The starting design is a nanobody modelled against a plasmid stabilization protein, with CDR1 and CDR2 lying along the target's strands and an adjoining loop, and CDR3 reaching toward its helices.

Target: MKYRLVYTHRAIRDIDALELKVKQRIGKTLLRYESDPLKYAEPLKQSELGSYRFRIGDYRVIFDLEGVQIVVLRVGHRREIYKR

Starting nanobody: ELQLVESGGGLVQAGGSLTVSCAASGSTSGINLMGWSRQAPGKERELVAEIFSGGYTLYADTVKGRFTISRDNAKNTLYLQMNSLKPEDTAMYYCAAVKLISSDVEGKYYWGQGTQVTVSG

In silico complex, binder last:
């Protein structure tokens, strides 16, 4: 099964606010996770942010799955992302 | 290079409906999302709706239930059907497309020139 990452406007803005080294690490890791997202995903229970998350160091990537699309909704530091 | 051209704007009475269109031409492959934003005079541009190639859509709260984004992949055309229009919907409406730049997860934005929607009454 061939998954594809897609990004909302908000997710792109979240990523743009990150330091370059962090952005590059997250991007590289997401490309690796893209091949088998459910292997790395954690379901989020009763979260308004989204249905799933990836953990990448101290950072979190919140996403929904829509068919074969990995819809990235939010990206942020674990201490900040759940605060809105 | 990818080019976006909006059309279909105009003057409409409050409560009316209008469809705006965005024709994409040139390098149309690799588009992550397409969407509509709007800007009223003296205000910041705000996101209205976005659609992904798989059909997933998102709407701003201010337009949910009234506006519908759609696309015709064969024609490379994006639509925004606007119903129950209000004077507050008056704005320049811009079509946008985003292509992802690999590895950096950076989006390259392409914008149209805009089409004016004016809601009177």
């Amino acid at each position: 099964m061939k998954y594809r990452l897609v990004y909302t406007h908000r997710a792109i803005r979240d990523i743009d606010a990150l330091e370059l080294k962090v952005k590059q690490r997250i991007g590289k890791t997401l490309l690796r996770y893209e091949s088998d997202p459910l292997k790395y995903a954690e379901p989020l229970k009763q979260s308004e942010l989204g249905s799933y998350r990836f953990r990448i160091g101290d950072y979190r990537v919140i996403f929904d799955l829509e068919g074969v699309q990995i819809v990235v909704l939010r990206v942020g530091h674990r201490r900040e992302i759940y605060k809105r | 290079e990818l080019q976006l051209v909006e059309s279909g704007g105009g003057l409409v009475q409050a409560g009316g409906s209008l469809t705006v269109s965005c024709a994409a031409s040139g390098s149309t492959s690799g588009i992550n999302l397409m969407g509509w934003s709007r800007q009223a005079p003296g205000k910041e541009r705000e996101l209205v709706a976005e659609i992904f190639s798989g059909g997933y859509t998102l709407y701003a709260d201010t337009v949910k239930g009234r506006f519908t984004i759609s696309r015709d992949n064969a024609k490379n055309t994006l639509y925004l059907q606007m119903n129950s229009l209000k004077p507050e919907d008056t704005a320049m409406y811009y079509c946008a497309a985003v292509k992802l730049i690999s590895s950096d997860v950076e989006g390259k934005y392409y914008w149209g020139q805009g089409t004016q929607v004016t809601v009177s009454g």

Every structure here, like every gain, loss or tie, is a computational estimate rather than a measurement. Numbering runs sequentially along each chain and follows no antibody scheme.

The binder's N32, L33, L47, E50, F52 and L58 gather around the target stretch from V6 to H9. Binder S53 and G54 hydrogen-bond to target Q69, with binder Y56 on the strands nearby. In CDR3, L100, V105 and Y109 between them cover target Y7, H9, I12 and I15. Each design is made from the best binder so far, the incumbent, and compared with it.

Problem: In CDR3, V105 rests against target Y7 and I15. Is V105L a favourable change for binding?

Solution: It is predicted to be neutral, so the incumbent stays. Leucine also reaches target K23, I26 and G27, but binder Y56 loses its hydrogen bond to target D64. A wider footprint need not bring a gain.

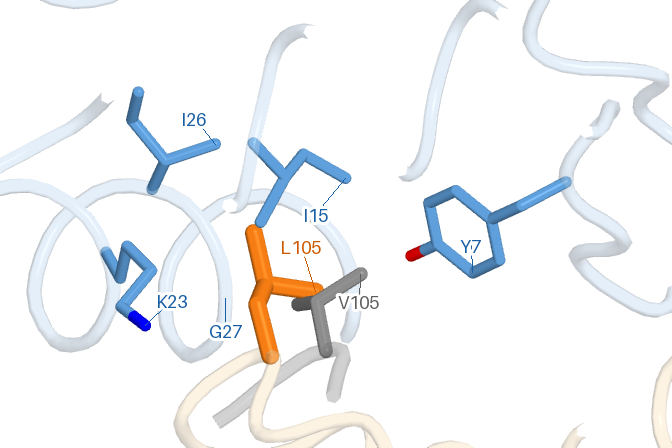
V105L beside target Y7, I15, K23, I26 and G27, with the old side chain gray, the new one orange and target residues blue. Each close-up shows one of several predicted models, with close polar atoms joined by dashes; some don't hold up in repeat predictions, and the text doesn't count them.

Problem: L33 in CDR1 touches target T8, while F52 in CDR2 covers target V6, Y7, T8 and V71. With L33I and F52S together, is the binder tighter or looser?

Solution: Looser, by prediction, and no reliable pose emerges. Serine may leave too little nonpolar surface, or isoleucine's branching may fit poorly; the pair does not let us assign the blame.

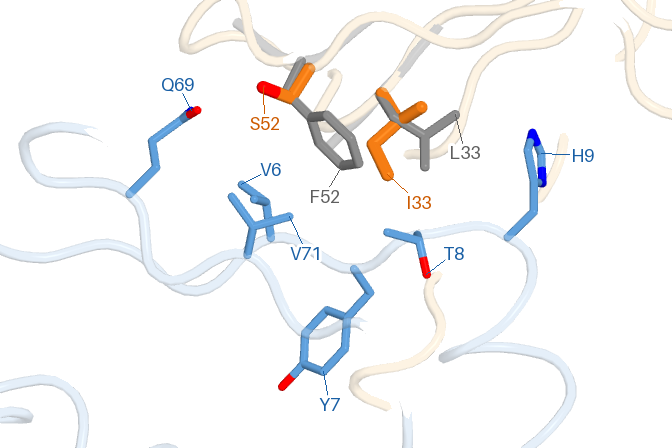
L33I and F52S, laid onto the incumbent's pose, near target V6, Y7, T8 and V71.

Problem: Y109 in CDR3 hydrogen-bonds to target H9 and leans on both H9 and I12. Does Y109L help or harm binding?

Solution: It harms predicted binding, and the new contacts are uncertain. Leucine has neither the ring nor the hydroxyl, and either may matter beside a histidine.

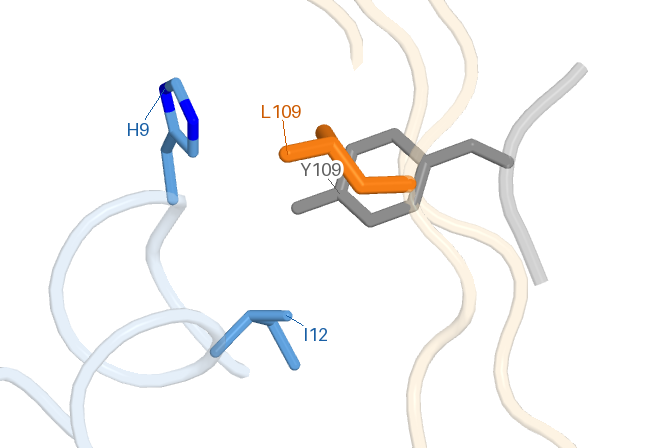
Y109L with target H9 and I12.

Problem: N32 in CDR1 contacts target V6 and hydrogen-bonds to the backbone of target Y7. Does N32W outperform the incumbent?

Solution: No, it is expected to underperform, and it cannot be placed with confidence. A bulky indole is probably a poor substitute for a small amide that approaches the target's backbone.

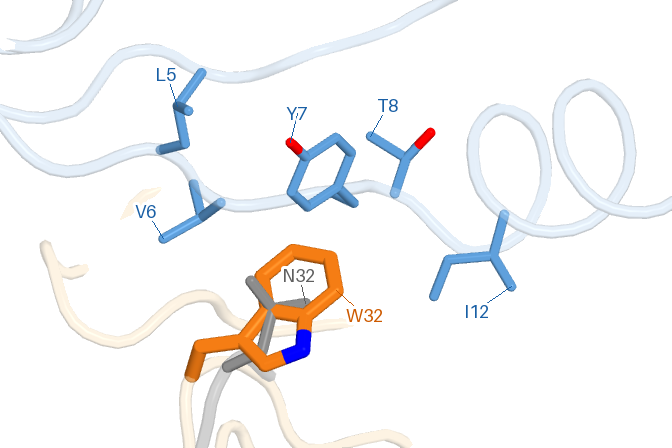
N32W, overlaid on the incumbent's pose, near target V6, Y7 and T8.

Problem: Y56 in CDR2 lies across target E66 and V71 and hydrogen-bonds to D64. Does Y56T damage the interface?

Solution: Yes, modelled binding suffers, with no dependable pose to inspect. Threonine keeps a hydroxyl but is probably too short to cover the same strand surface.

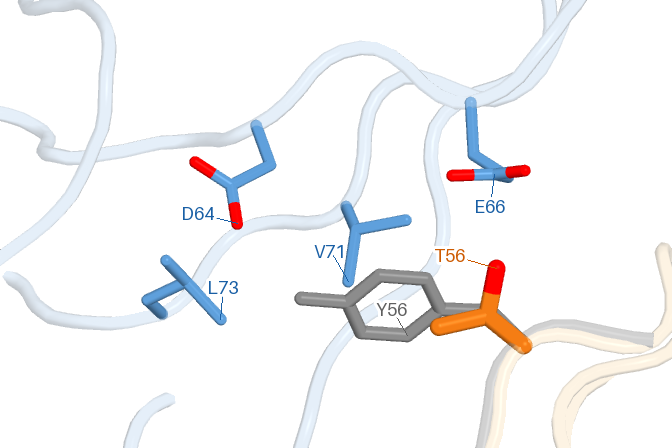
Y56T, set on the incumbent's pose, with target D64, E66, V71 and L73.

Problem: S102 in CDR3 makes no lasting contact with the target. Is S102Y a favourable replacement?

Solution: No, the prediction is unfavourable and the binder's placement becomes uncertain. The contacts do not explain this, though a large ring might disturb the loop's shape.

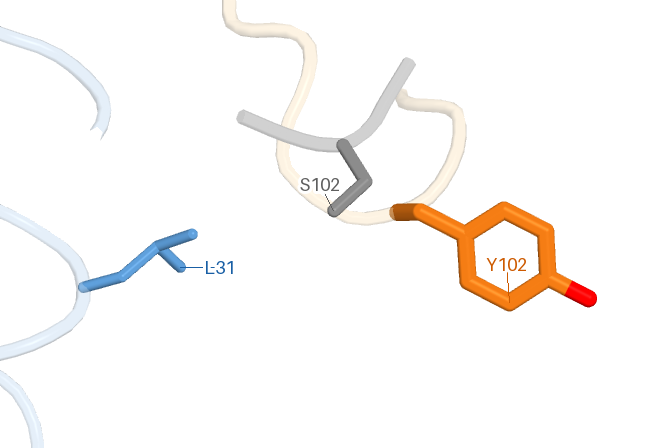
S102Y beside target L31.

Problem: Return to binder N32, which meets target V6 and the backbone of Y7. Does N32V make a tighter or a looser binder?

Solution: A looser one is predicted, again without a trustworthy pose. Since compact valine and large tryptophan both lose, the likely common cause is removal of the amide and its hydrogen bond.

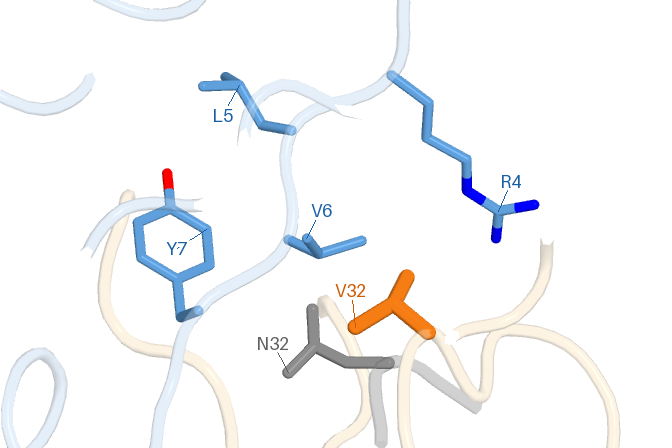
N32V with target R4, L5, V6 and Y7.

Problem: D104 in CDR3 only grazes target I15, K23 and Q24. Does D104G help or harm?

Solution: Neither, really: computed binding is about the same, and the incumbent stays. Glycine has no persistent partner. Elsewhere, binder E50 leaves target T8, binder F52 leaves target V71, and binder Y56 loses its hydrogen bond to target D64. The aspartate probably contributes little.

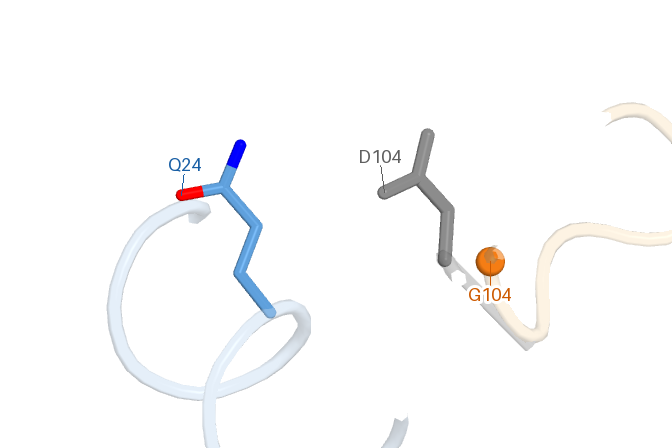
D104G with target Q24.

Problem: Binder Y56 touches two acidic target residues, D64 and E66, as well as V71. Does Y56R outperform the incumbent?

Solution: No, it is predicted to underperform, and the pose is unresolved. Arginine offers a complementary charge, but its flexible chain may not replace the packing of a broad aromatic ring.

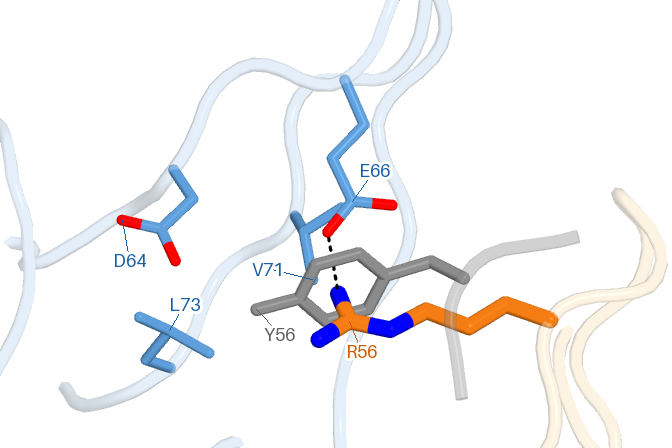
Y56R with target D64, E66, V71 and L73.

Problem: Binder Y56 still faces target D64, E66 and V71. Does Y56E damage the interface?

Solution: Yes, binding is expected to suffer, and the glutamate's contacts cannot be read reliably. Loss of the ring is again a plausible cause, perhaps compounded by placing a negative charge beside two others.

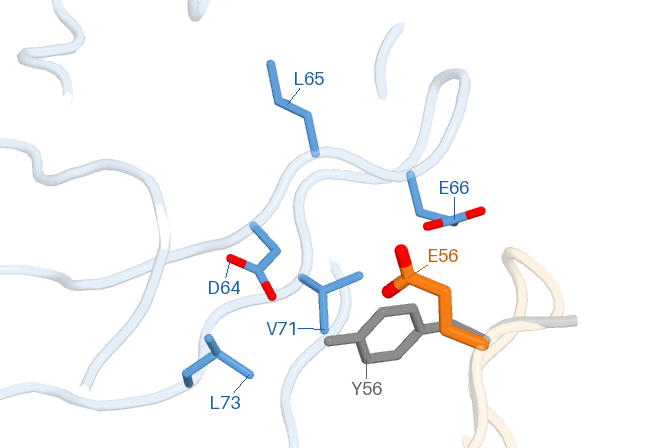
Y56E, laid onto the incumbent's pose, near target D64, E66 and V71.

Problem: Consider another ring in place of binder Y56, against the same target D64, E66 and V71. Is Y56H favourable?

Solution: No, it is computed to be unfavourable, with the placement left in doubt. Histidine is smaller and more polar than tyrosine. Taken with threonine, arginine and glutamate, it suggests that this patch prefers tyrosine's combination of reach and nonpolar surface.

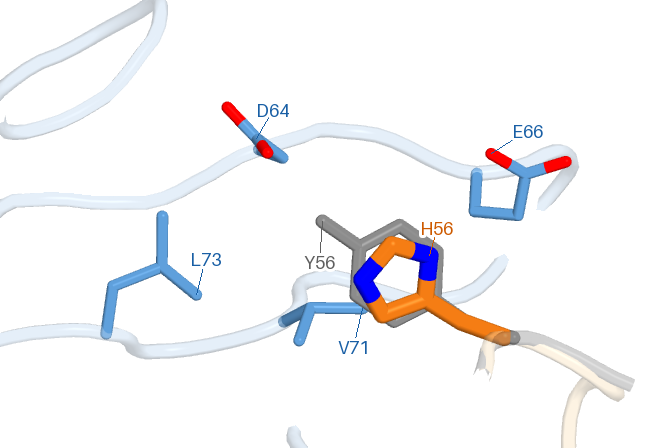
Y56H, overlaid on the incumbent's pose, with target D64, E66, V71 and L73.

Problem: Binder F52 sits against target V6, Y7, T8 and V71. Does F52L give a tighter or a looser binder?

Solution: A far tighter one is predicted, and it becomes the incumbent. Leucine keeps target V6, Y7 and T8 but gives up V71. Binder N32 also leaves target V6, and binder S53 loses its hydrogen bond to target Q69. These losses do not explain the gain. Perhaps a smaller, still nonpolar side chain seats more comfortably against the strand than the rigid ring does.

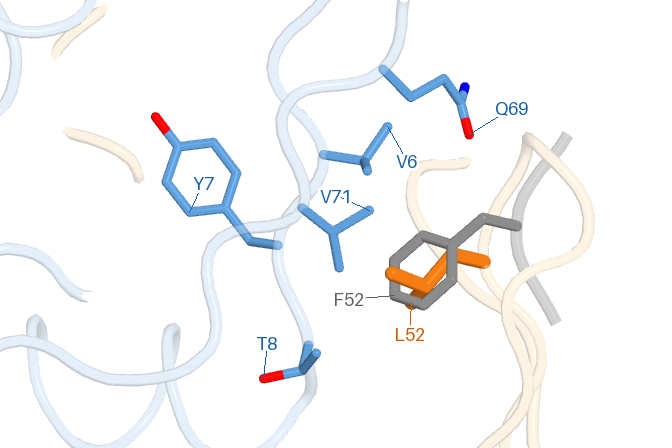
F52L with target V6, Y7, T8, Q69 and V71.

Problem: With L52 in place, binder V105 still touches target Y7 and I15. Does V105L help or harm in this setting?

Solution: It helps predicted binding and is carried forward. Leucine keeps both contacts and extends to target I26 and G27 on a helix. Binder S102 gains contact with target L31, while binder Y56 again loses its bond to target D64. The longer side chain plausibly buries more nonpolar surface. Since the same replacement is neutral alongside F52, its value appears to depend on how the rest of the binder sits.

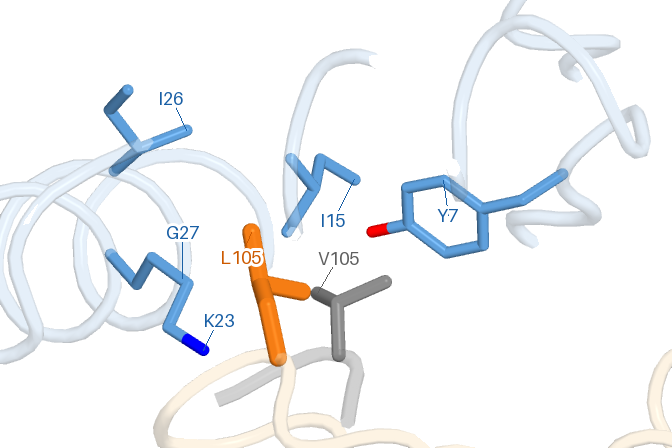
V105L with target Y7, I15, K23, I26 and G27.

Problem: In CDR3, V98 touches target I12, and G107 has no regular partner on the target. Does a design with V98Y and G107F outperform the incumbent?

Solution: Yes, it is modelled to bind better, and both replacements are kept. Y98 hydrogen-bonds to target H9 and lies against H9 and I12, while F107 covers target Y7, I12 and I15. Binder L100 loses target Y7, and binder S102 loses target L31. The two rings probably cover this helix face more fully, although neither can be credited separately.

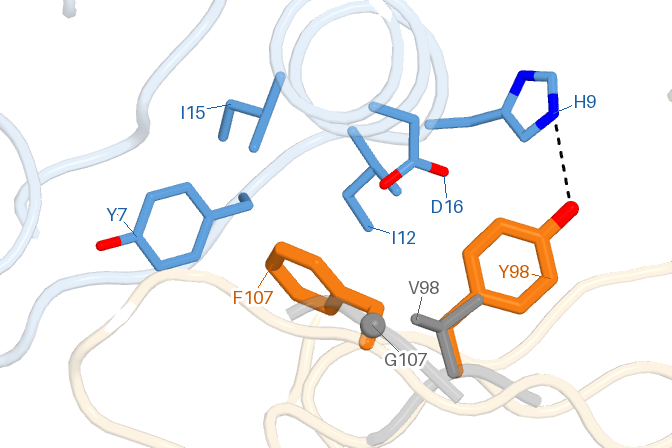
V98Y and G107F with target Y7, H9, I12, I15 and D16.

Problem: S103 in CDR3 lightly brushes target G27, K28 and L31. Does S103P damage the interface?

Solution: No, binding is expected to hold at about the same level, and the incumbent stays. Proline makes the same faint contacts. The loop seems to tolerate a stiffer backbone here without profiting from it.

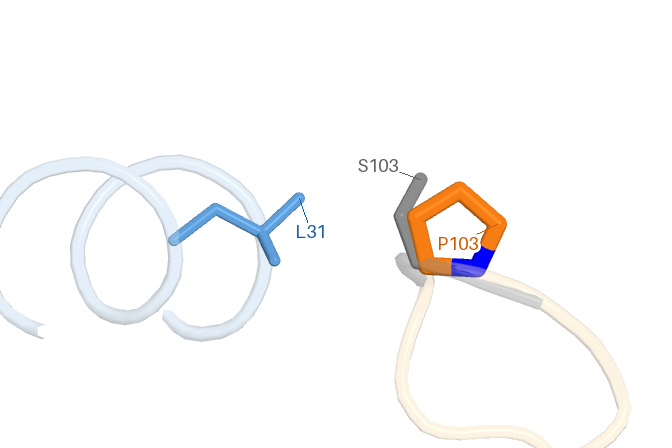
S103P beside target L31.

Problem: In the incumbent, binder D104 now rests against target Q24. Is D104A a favourable change?

Solution: It is neutral by prediction and is not kept. Alanine touches Q24 too. As with glycine earlier, the result suggests that the negative charge matters little.

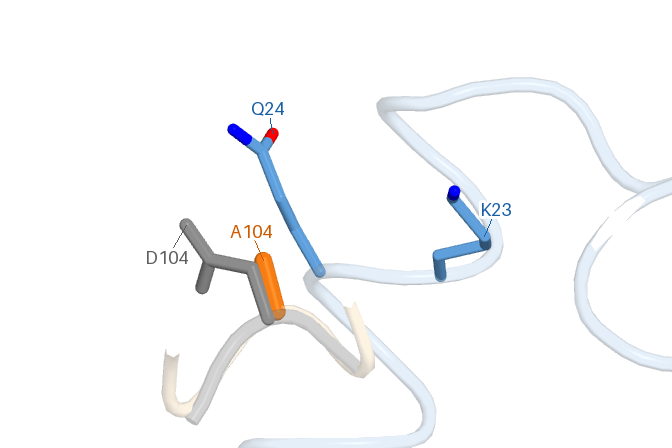
D104A with target K23 and Q24.

The best design overall carries F52L, V98Y, V105L and G107F. It is predicted to bind far better than the start, and its interface is modelled with confidence.

Final nanobody: ELQLVESGGGLVQAGGSLTVSCAASGSTSGINLMGWSRQAPGKERELVAEILSGGYTLYADTVKGRFTISRDNAKNTLYLQMNSLKPEDTAMYYCAAYKLISSDLEFKYYWGQGTQVTVSG

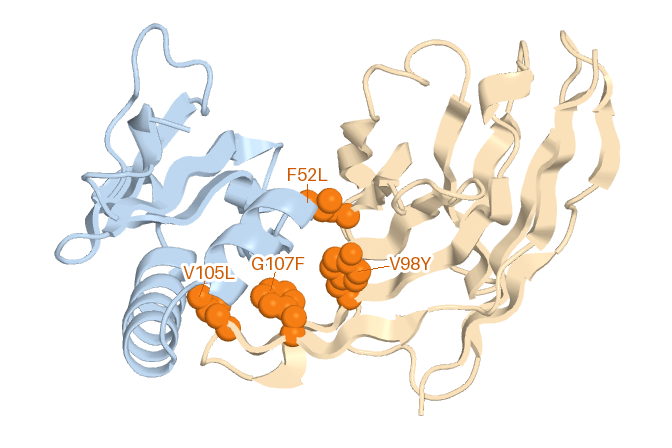
The whole final complex, with the target pale blue, the binder pale orange and the side chains that differ from the start as orange spheres.

What does this target want from a binder? Along its strands and the adjoining loop, the predictions favour leucine over phenylalanine at binder position 52, against target V6, Y7 and T8. They also favour asparagine at 32, bonding to the backbone of target Y7, and tyrosine at 56, across target E66 and V71.

Toward the helices, they favour broad nonpolar cover from CDR3. With L52 present, leucine at 105 spans target Y7, I15, I26 and G27, and the pair of tyrosine at 98 and phenylalanine at 107 gathers around target H9, I12 and I15. Tyrosine is preferred to leucine at 109, where it ends up touching target I12 and hydrogen-bonding to D16.

Binder positions 103 and 104 tolerate the replacements tried but gain nothing. The predictions count against removing the amide at 32, trading tyrosine at 56 for a smaller or charged residue, putting tyrosine at 102, and combining isoleucine at 33 with serine at 52.